Editing a nanobody against a PTS EIIA domain

The target is a PTS EIIA type-2 domain-containing protein from Leptotrichiaceae.

Target sequence: MFQKEDIYLDVDAKNYIELFEKMAKVFKEKRYVKETYLKSVLEREKKYPTGFEFDGYNIGLPHTDAEHISVQKIILIRLKNEIEYREVVTNKKIPIKIFIMLLIKNGEDQTTILGKLIEIIGEKEFYRKVSEAKKVEDLKELYE

Starting nanobody, numbered sequentially along the chain: EVQLVESGGGLVQAGGSLRLSCVASGIVYGLYMMAWYRQPPGNERDWVATIVGRNIKYADSVKGRFTVSRDNAKNTLYLQMNSLEPEDTATYYCWDIFQGIWGQGTLVTVSS

The two are predicted to dock like this:
């Protein structure tokens, strides 16, 4: 599901705009996304927030239309500090420290990937392990 | 090219039950991130329920009366509505959260 190089710990960002700008620059350098990606994901998040409340923790799932994606990737990000985000259906303010930026292309494989991802992030143990990791290698089971 | 079509709406007496269906065509994502909304006559759309994987949440106004379920083999999302009240009268919409796509809606009228 995840690749080692697509796991980022202790990313410094004050808000989601700064986070998206930083990560879009990384994705462009790695040729994961098209030039239109940053504008698209910012517009999508403003219109349709992607903050998700689980039982005792929150995860952000920023994504945009497949036309802006060159390479399919699931990007795991833990920030240094929680930032303010918006809950997907109520639009209420919620704090989020762990984000999964979804670089998803169209196709049948996407159904399996999204379904498996949603099951993984719905488990408290996933959140605990990502929260407690000191280095990417502590999360080896996610990328092997 | 993904379309969501709601059905199962109709006229029902207070205290009655209805089961709404939301059938997806051109499916890419397996209905893993879905929501139900409703729009009462002359009002804004209100959130009813969300299903994200196995995590299901309900608006306070429907807790204990409404149940969401999913049948991925049939590409169908369900809303079982029990103990219906006149205040539940609305057009009900399903929404695919990941794709940002709304269905066309199905009308539920609860008579006293």
């Amino acid at each position: 599901m995840f690749q080692k190089e697509d796991i980022y710990l202790d990313v410094d960002a004050k808000n989601y705009i700064e986070l998206f700008e930083k990560m879009a620059k990384v994705f462009k350098e790695k040729r994961y996304v098209k030039e239109t990606y940053l504008k698209s994901v910012l517009e999508r998040e403003k219109k349709y927030p992607t903050g998700f409340e689980f039982d005792g923790y929150n995860i952000g799932l920023p994504h945009t239309d497949a036309e802006h994606i060159s390479v399919q990737k699931i990007i795991l990000i833990r920030l240094k500090n929680e930032i303010e985000y918006r809950e997907v259906v109520t639009n209420k303010k919620i704090p989020i420290k762990i984000f999964i930026m979804l670089l998803i292309k169209n196709g049948e494989d996407q159904t399996t990937i999204l379904g498996k991802l949603i099951e993984i992030i719905g488990e408290k143990e996933f959140y605990r392990k990502v929260s407690e990791a000191k280095k990417v290698e502590d999360l080896k089971e996610l990328y092997e | 090219e993904v379309q969501l079509v709601e059905s199962g709406g109709g006229l029902v007496q207070a205290g009655g039950s209805l089961r709404l269906s939301c059938v997806a065509s051109g499916i890419v994502y397996g209905l893993y991130m879905m929501a139900w909304y409703r729009q009462p006559p002359g009002n804004e759309r209100d959130w009813v329920a969300t299903i994200v994987g196995r995590n299901i949440k309900y608006a306070d106004s429907v807790k204990g009366r409404f149940t969401v379920s999913r049948d991925n083999a049939k590409n169908t999302l369900y809303l079982q509505m029990n103990s219906l009240e006149p205040e539940d009268t609305a057009t009900y919409y399903c929404w695919d959260i990941f794709q940002g796509i709304w269905g066309q809606g199905t009308l539920v009228t609860v008579s006293s």

All structures and binding outcomes here are computer predictions, with nothing measured at the bench.

When F98Y is applied to the starting nanobody, our initial template, contact with the target should persist about unchanged. Either ring at this CDR3 position lies against the target's H63, L102 and L114, with backbone hydrogen bonds to R44 and H63. The tyrosine loses touch with target I104, and its hydroxyl finds no new partner. The template keeps F98.

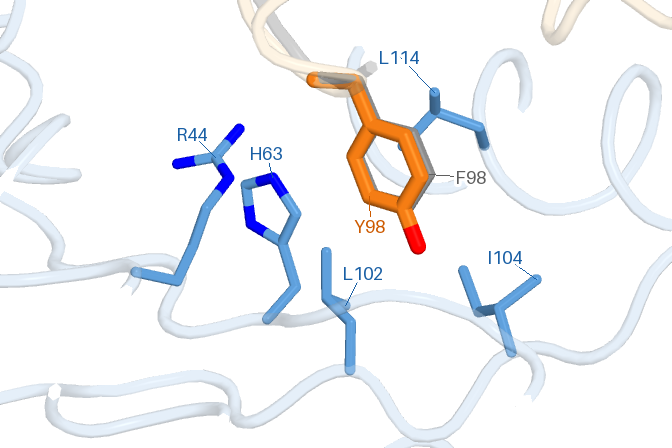
F98Y, with the old side chain gray, the new one orange, and target R44, H63, L102, I104 and L114 blue. Each close-up shows one of several predicted models, with close polar atoms joined by dashes; the description keeps to bonds found in a majority of the models.

The F98Y+G100T candidate is predicted to associate more readily than the template. In CDR3, G100 only grazes the target's R44 and Y48, whereas threonine has a side chain to rest against the Y48 ring. Since F98Y alone changes little, the gain probably comes from G100T, at least alongside Y98. Both edits enter the template.

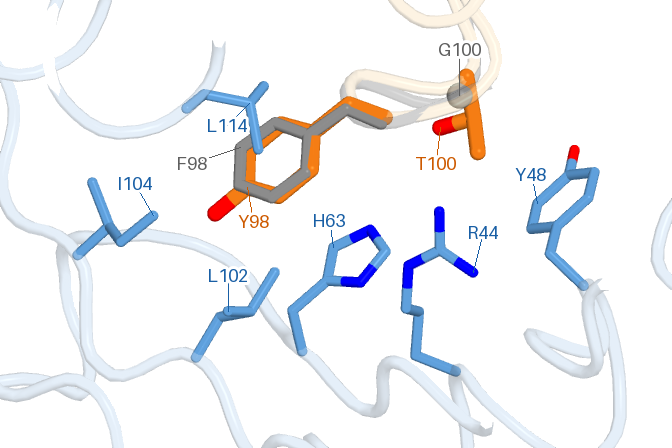
F98Y+G100T beside target R44, Y48, H63, L102, I104 and L114.

After Y29S, the modelled interface is plausibly as stable as before. This CDR1 tyrosine leans on the target's Q110 and L114, while serine just brushes T111. Losing a whole ring at no evident cost suggests that its packing contributes little. The template retains Y29.

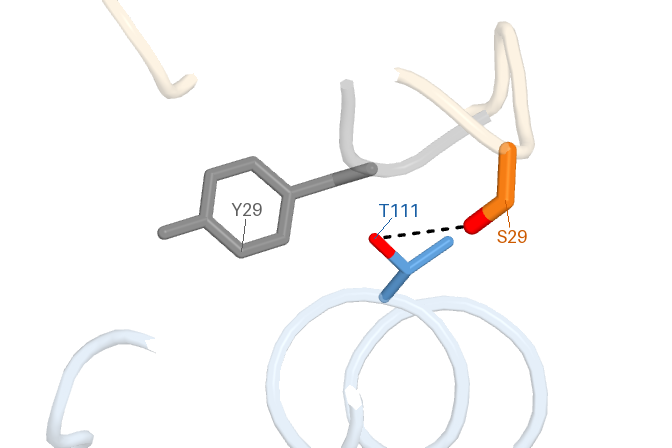
Y29S near target T111, with the old binder laid onto the new pose.

When G53V+K57A is introduced in CDR2, the predicted complex is far weaker. Valine reaches the target's I118 and E119, but the binder's neighbouring V52 comes off I118. Alanine, meanwhile, removes the salt bridge from binder K57 to target E53. Either the lost charge pair or a branched residue in place of a flexible glycine could be responsible, and neither edit is kept.

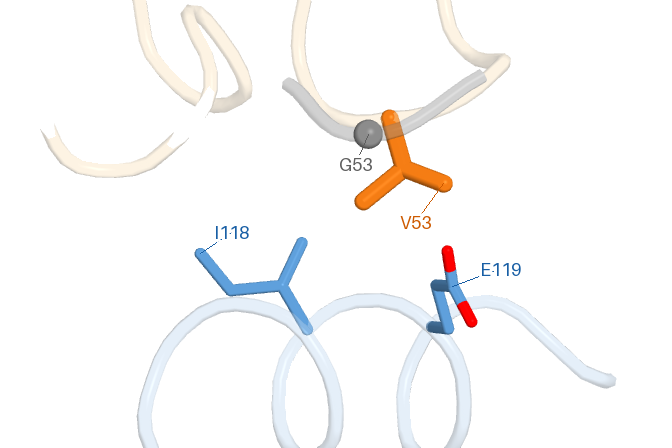
G53V with target I118 and E119.

With T50L applied, contact with the target should strengthen. The CDR2 threonine hardly reaches target V89, while the longer, nonpolar leucine meets both V88 and V89. Around it, binder Y37 settles against V89 and binder I97 against V88. Better burial of these two valines seems to outweigh the hydrogen bonds lost elsewhere, to target E53 and R44. L50 joins the template.

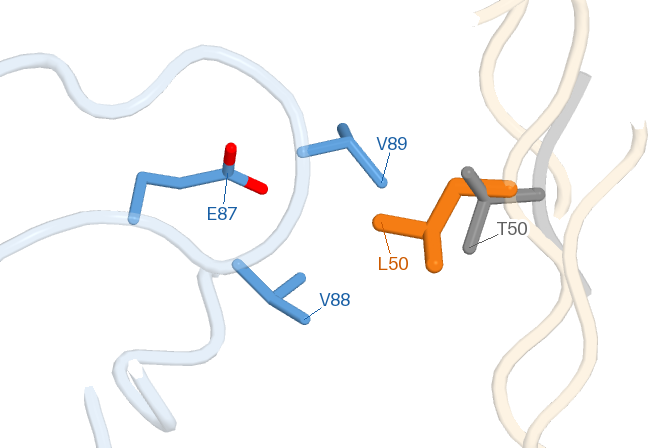
T50L facing target E87, V88 and V89.

The G30R+Y32G+W95Y candidate is expected to associate about as readily as the template. In CDR1, R30 finds no lasting partner, and G32 gives up the tyrosine's packing against target G115 and I118. In CDR3, Y95 only skims target Y48, where tryptophan makes fuller contact. Binder N55 and Y98 gain contacts with target F54 and R44 respectively, which may compensate, though the contacts do not fully explain the tolerance. The template stands.

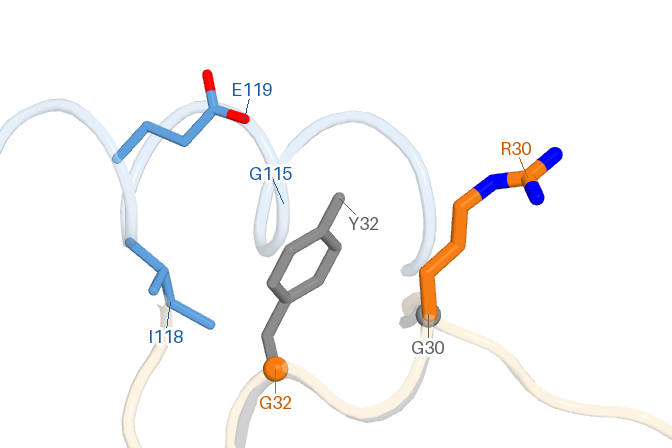
Y32G and G30R, shown with target G115, I118 and E119.

The computed interface after W95M is plausibly just as stable. Methionine takes over the tryptophan's place against target Y48, so this CDR3 position does not appear to need an aromatic ring. Elsewhere, binder Y98 regains a backbone hydrogen bond to target R44 while slipping off I104. W95 stays.

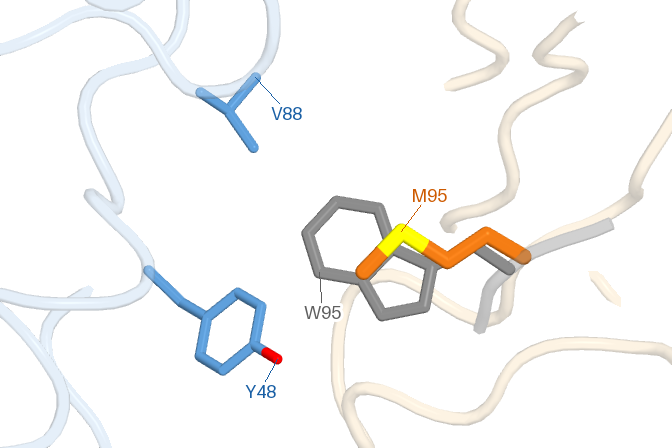
W95M beside target Y48 and V88.

When G30P is introduced, the predicted complex is essentially no different. Glycine and proline both sit at the fringe of the interface, scarcely meeting target T111. Proline restricts the backbone considerably, so CDR1 apparently neither needs flexibility here nor profits from stiffening. The edit is not retained.

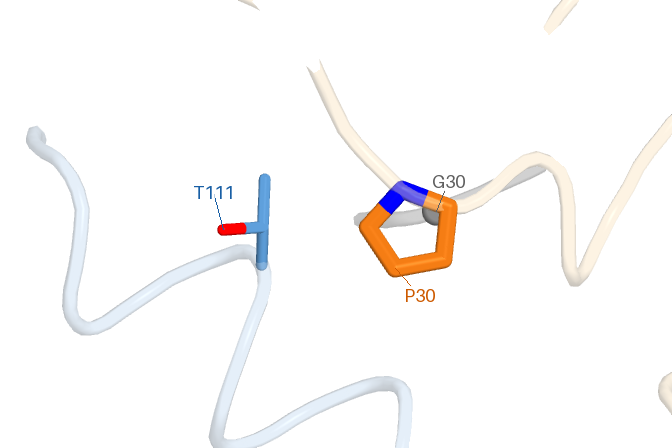
G30P near target T111.

When V28Y+L50F+T100I is applied, contact with the target should remain much the same. In CDR1, Y28 loses the valine's backbone hydrogen bond to target T111 and finds nothing firm in return. F50 shifts the CDR2 packing from target V88 and V89 to V89 and T90. In CDR3, I100 trades a hydrogen bond to target R44 for packing and stays against Y48. These last two look like exchanges of comparable contacts, and the template is unchanged.

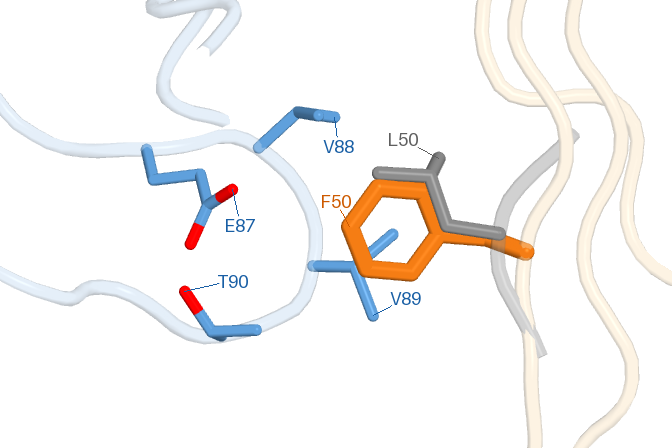
L50F along target E87, V88, V89 and T90.

The Y29N+A35Y+I97A candidate is predicted to associate far less readily than the template. In CDR3, A97 keeps the backbone hydrogen bond to target R44 but loses the isoleucine's hydrophobic contact with F52 and V88. In CDR1, N29 lets go of target Q110, and Y35 arrives on V88 and V89. Binder Y37, W47 and L50 each lose a contact with that same stretch, which suggests that the new ring crowds them. Crowding and the loss of isoleucine are both credible causes, and all three edits are dropped.

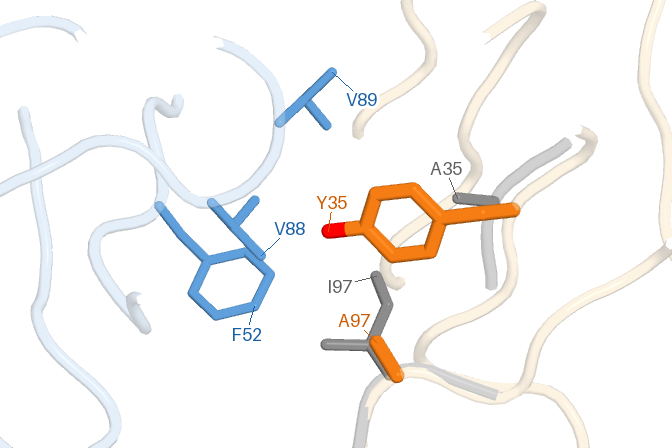
I97A and A35Y around target F52, V88 and V89.

After V28Y+Y29S+Q99S, the modelled interface is plausibly more stable. The CDR1 tyrosine effectively moves back one position: S29 gives up the contacts with target Q110, while Y28 lies against Q110 and hydrogen bonds to N106. In CDR3, neither Q99 nor S99 holds a steady contact. V28Y and Y29S have each appeared without benefit, so perhaps the small serine lets Y28 settle, although an indirect effect of Q99S cannot be excluded. All three pass into the template.

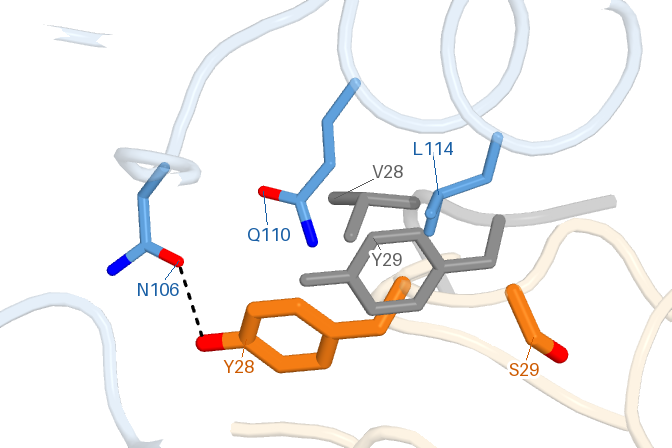
V28Y and Y29S with target N106, Q110 and L114, the old binder superposed on the new pose.

When Y28N+N55F is introduced, the predicted complex is about as tight as before. N28 stays against target Q110 and hydrogen bonds to it instead of N106. In CDR2, F55 spreads over target E53 and F54, where asparagine only brushes F54. The added packing brings no net gain, and the template keeps Y28 and N55.

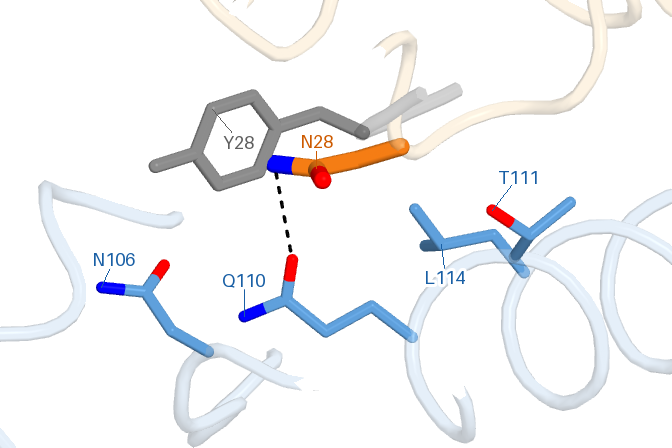
Y28N among target N106, Q110, T111 and L114.

With Y28F+Y32E applied in CDR1, contact with the target should hold about steady. F28 lacks the hydroxyl for bonding to target N106 and also leaves Q110, but a backbone hydrogen bond to T111 appears. E32 rests on target G115 as the tyrosine does. The bond to N106 therefore looks replaceable. Neither edit is carried forward.

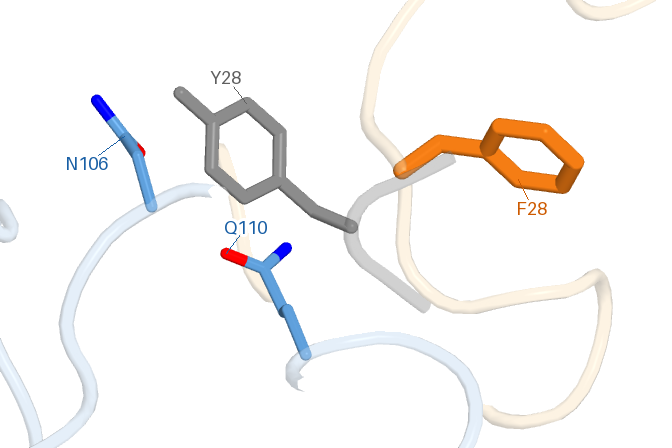
Y28F beside target N106 and Q110.

The I27N candidate is expected to associate as readily as the template. The backbone hydrogen bond at this CDR1 position moves from target T111 to Q110, and binder Y98 also picks up Q110. With the contact running through backbone, exchanging a hydrophobic side chain for a polar one may matter little. I27 remains.

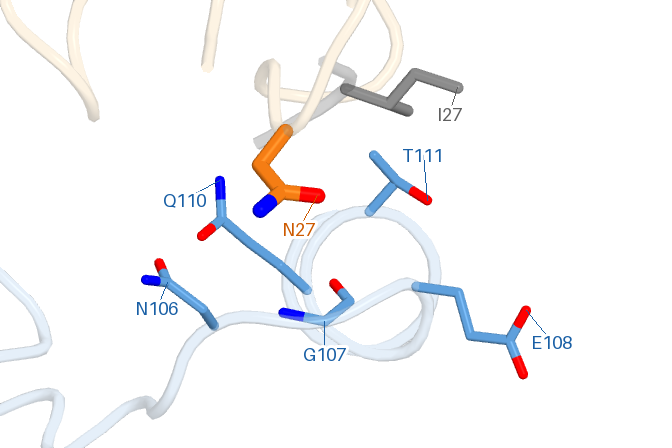
I27N with target N106, G107, E108, Q110 and T111.

The computed interface after I27F+L50G+Y98Q is plausibly far less stable. G50 abandons target V88 and V89, and binder Y37 loses V89 too. Q98 keeps the backbone hydrogen bond to target H63 and adds a bond to Q110, but of the ring's packing against H63, L102, I104 and L114, only L114 survives. F27 trades its backbone bond to target T111 for contact with G107 and E108. Stripping two hydrophobic patches at once is the likeliest explanation, though the edits cannot be separated. The template stays as it is.

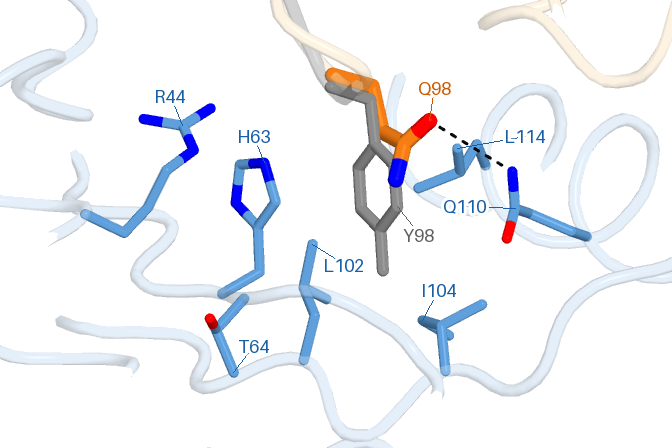
Y98Q among target R44, H63, T64, L102, I104, Q110 and L114.

When I27L+Y32M+N55S is introduced, the predicted complex is much the same. L27 preserves the backbone hydrogen bond to target T111, M32 moves from G115 to I118, and S55 loses an already marginal contact. The salt bridge from binder R54 to target E123 also disappears, suggesting that it is dispensable here. These edits are left behind.

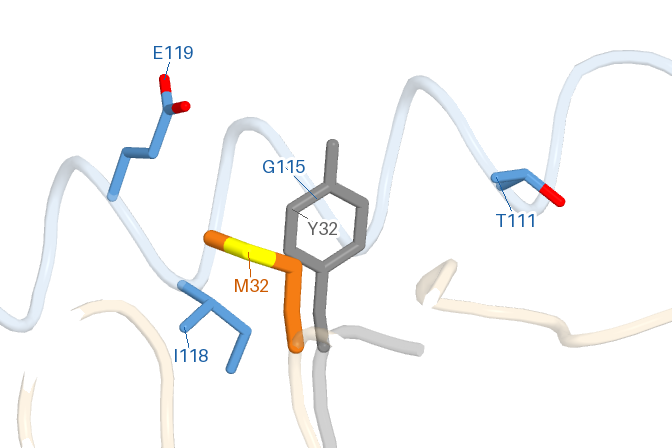
Y32M near target T111, G115, I118 and E119.

When Y28R+S29R is applied, contact with the target should persist largely unchanged. R28 lies against target T111, giving up the tyrosine's contacts with N106 and Q110, while R29 reaches Q110 and T111. Neither forms a salt bridge, so the long side chains seem simply to replace one modest set of contacts with another. The template is retained.

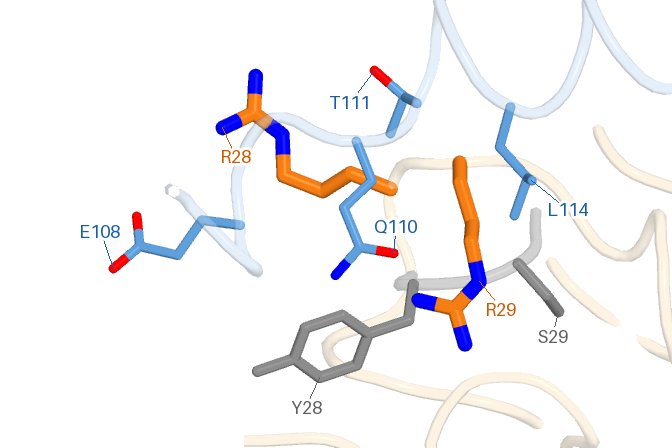
Y28R+S29R with target E108, Q110, T111 and L114, the old binder overlaid on the new pose.

The best design overall carries V28Y+Y29S+T50L+F98Y+Q99S+G100T. It is predicted to bind far better than the starting nanobody, and its interface is modelled with confidence.

Final sequence: EVQLVESGGGLVQAGGSLRLSCVASGIYSGLYMMAWYRQPPGNERDWVALIVGRNIKYADSVKGRFTVSRDNAKNTLYLQMNSLEPEDTATYYCWDIYSTIWGQGTLVTVSS

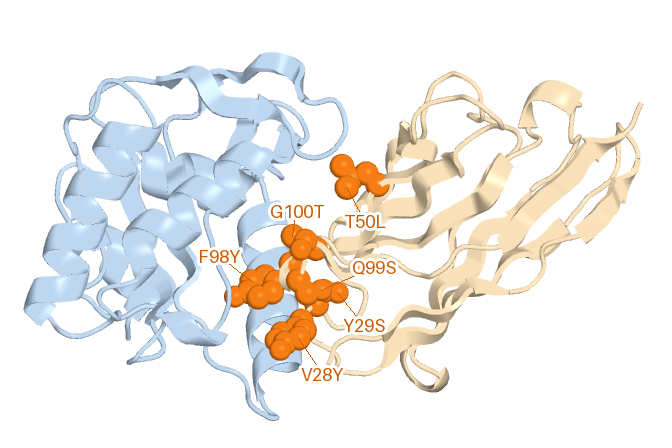
The whole final complex, with the target pale blue, the binder pale orange and the side chains that differ from the start as orange spheres.

Against this target, the predictions chiefly favor well-fitted hydrophobic packing. The target's V88, V89 and T90 are covered by binder Y37, W47, L50 and I97, and position 50 suits a substantial nonpolar side chain, either leucine or apparently phenylalanine. Binder position 98 suits an aromatic ring, phenylalanine or tyrosine, against target H63, L102, I104 and L114. Binder position 100 does better with a side chain that reaches target Y48, such as threonine. Binder M33 and V52 cover target F52 and I118, although no edit tests them.

The edges are more permissive. The predictions favor binder Y28 with S29 and S99 as a set, but positions 27 to 30, 32, 55 and 95 accept quite different residues with little net change. What they disfavor are combinations that shrink binder L50 or I97, replace the ring at 98 with a polar chain, remove K57 opposite target E53, or add bulk at binder positions 35 or 53. Each of those warnings comes from edits made together, but in every such candidate, new contacts fail to make up for the established ones that are lost.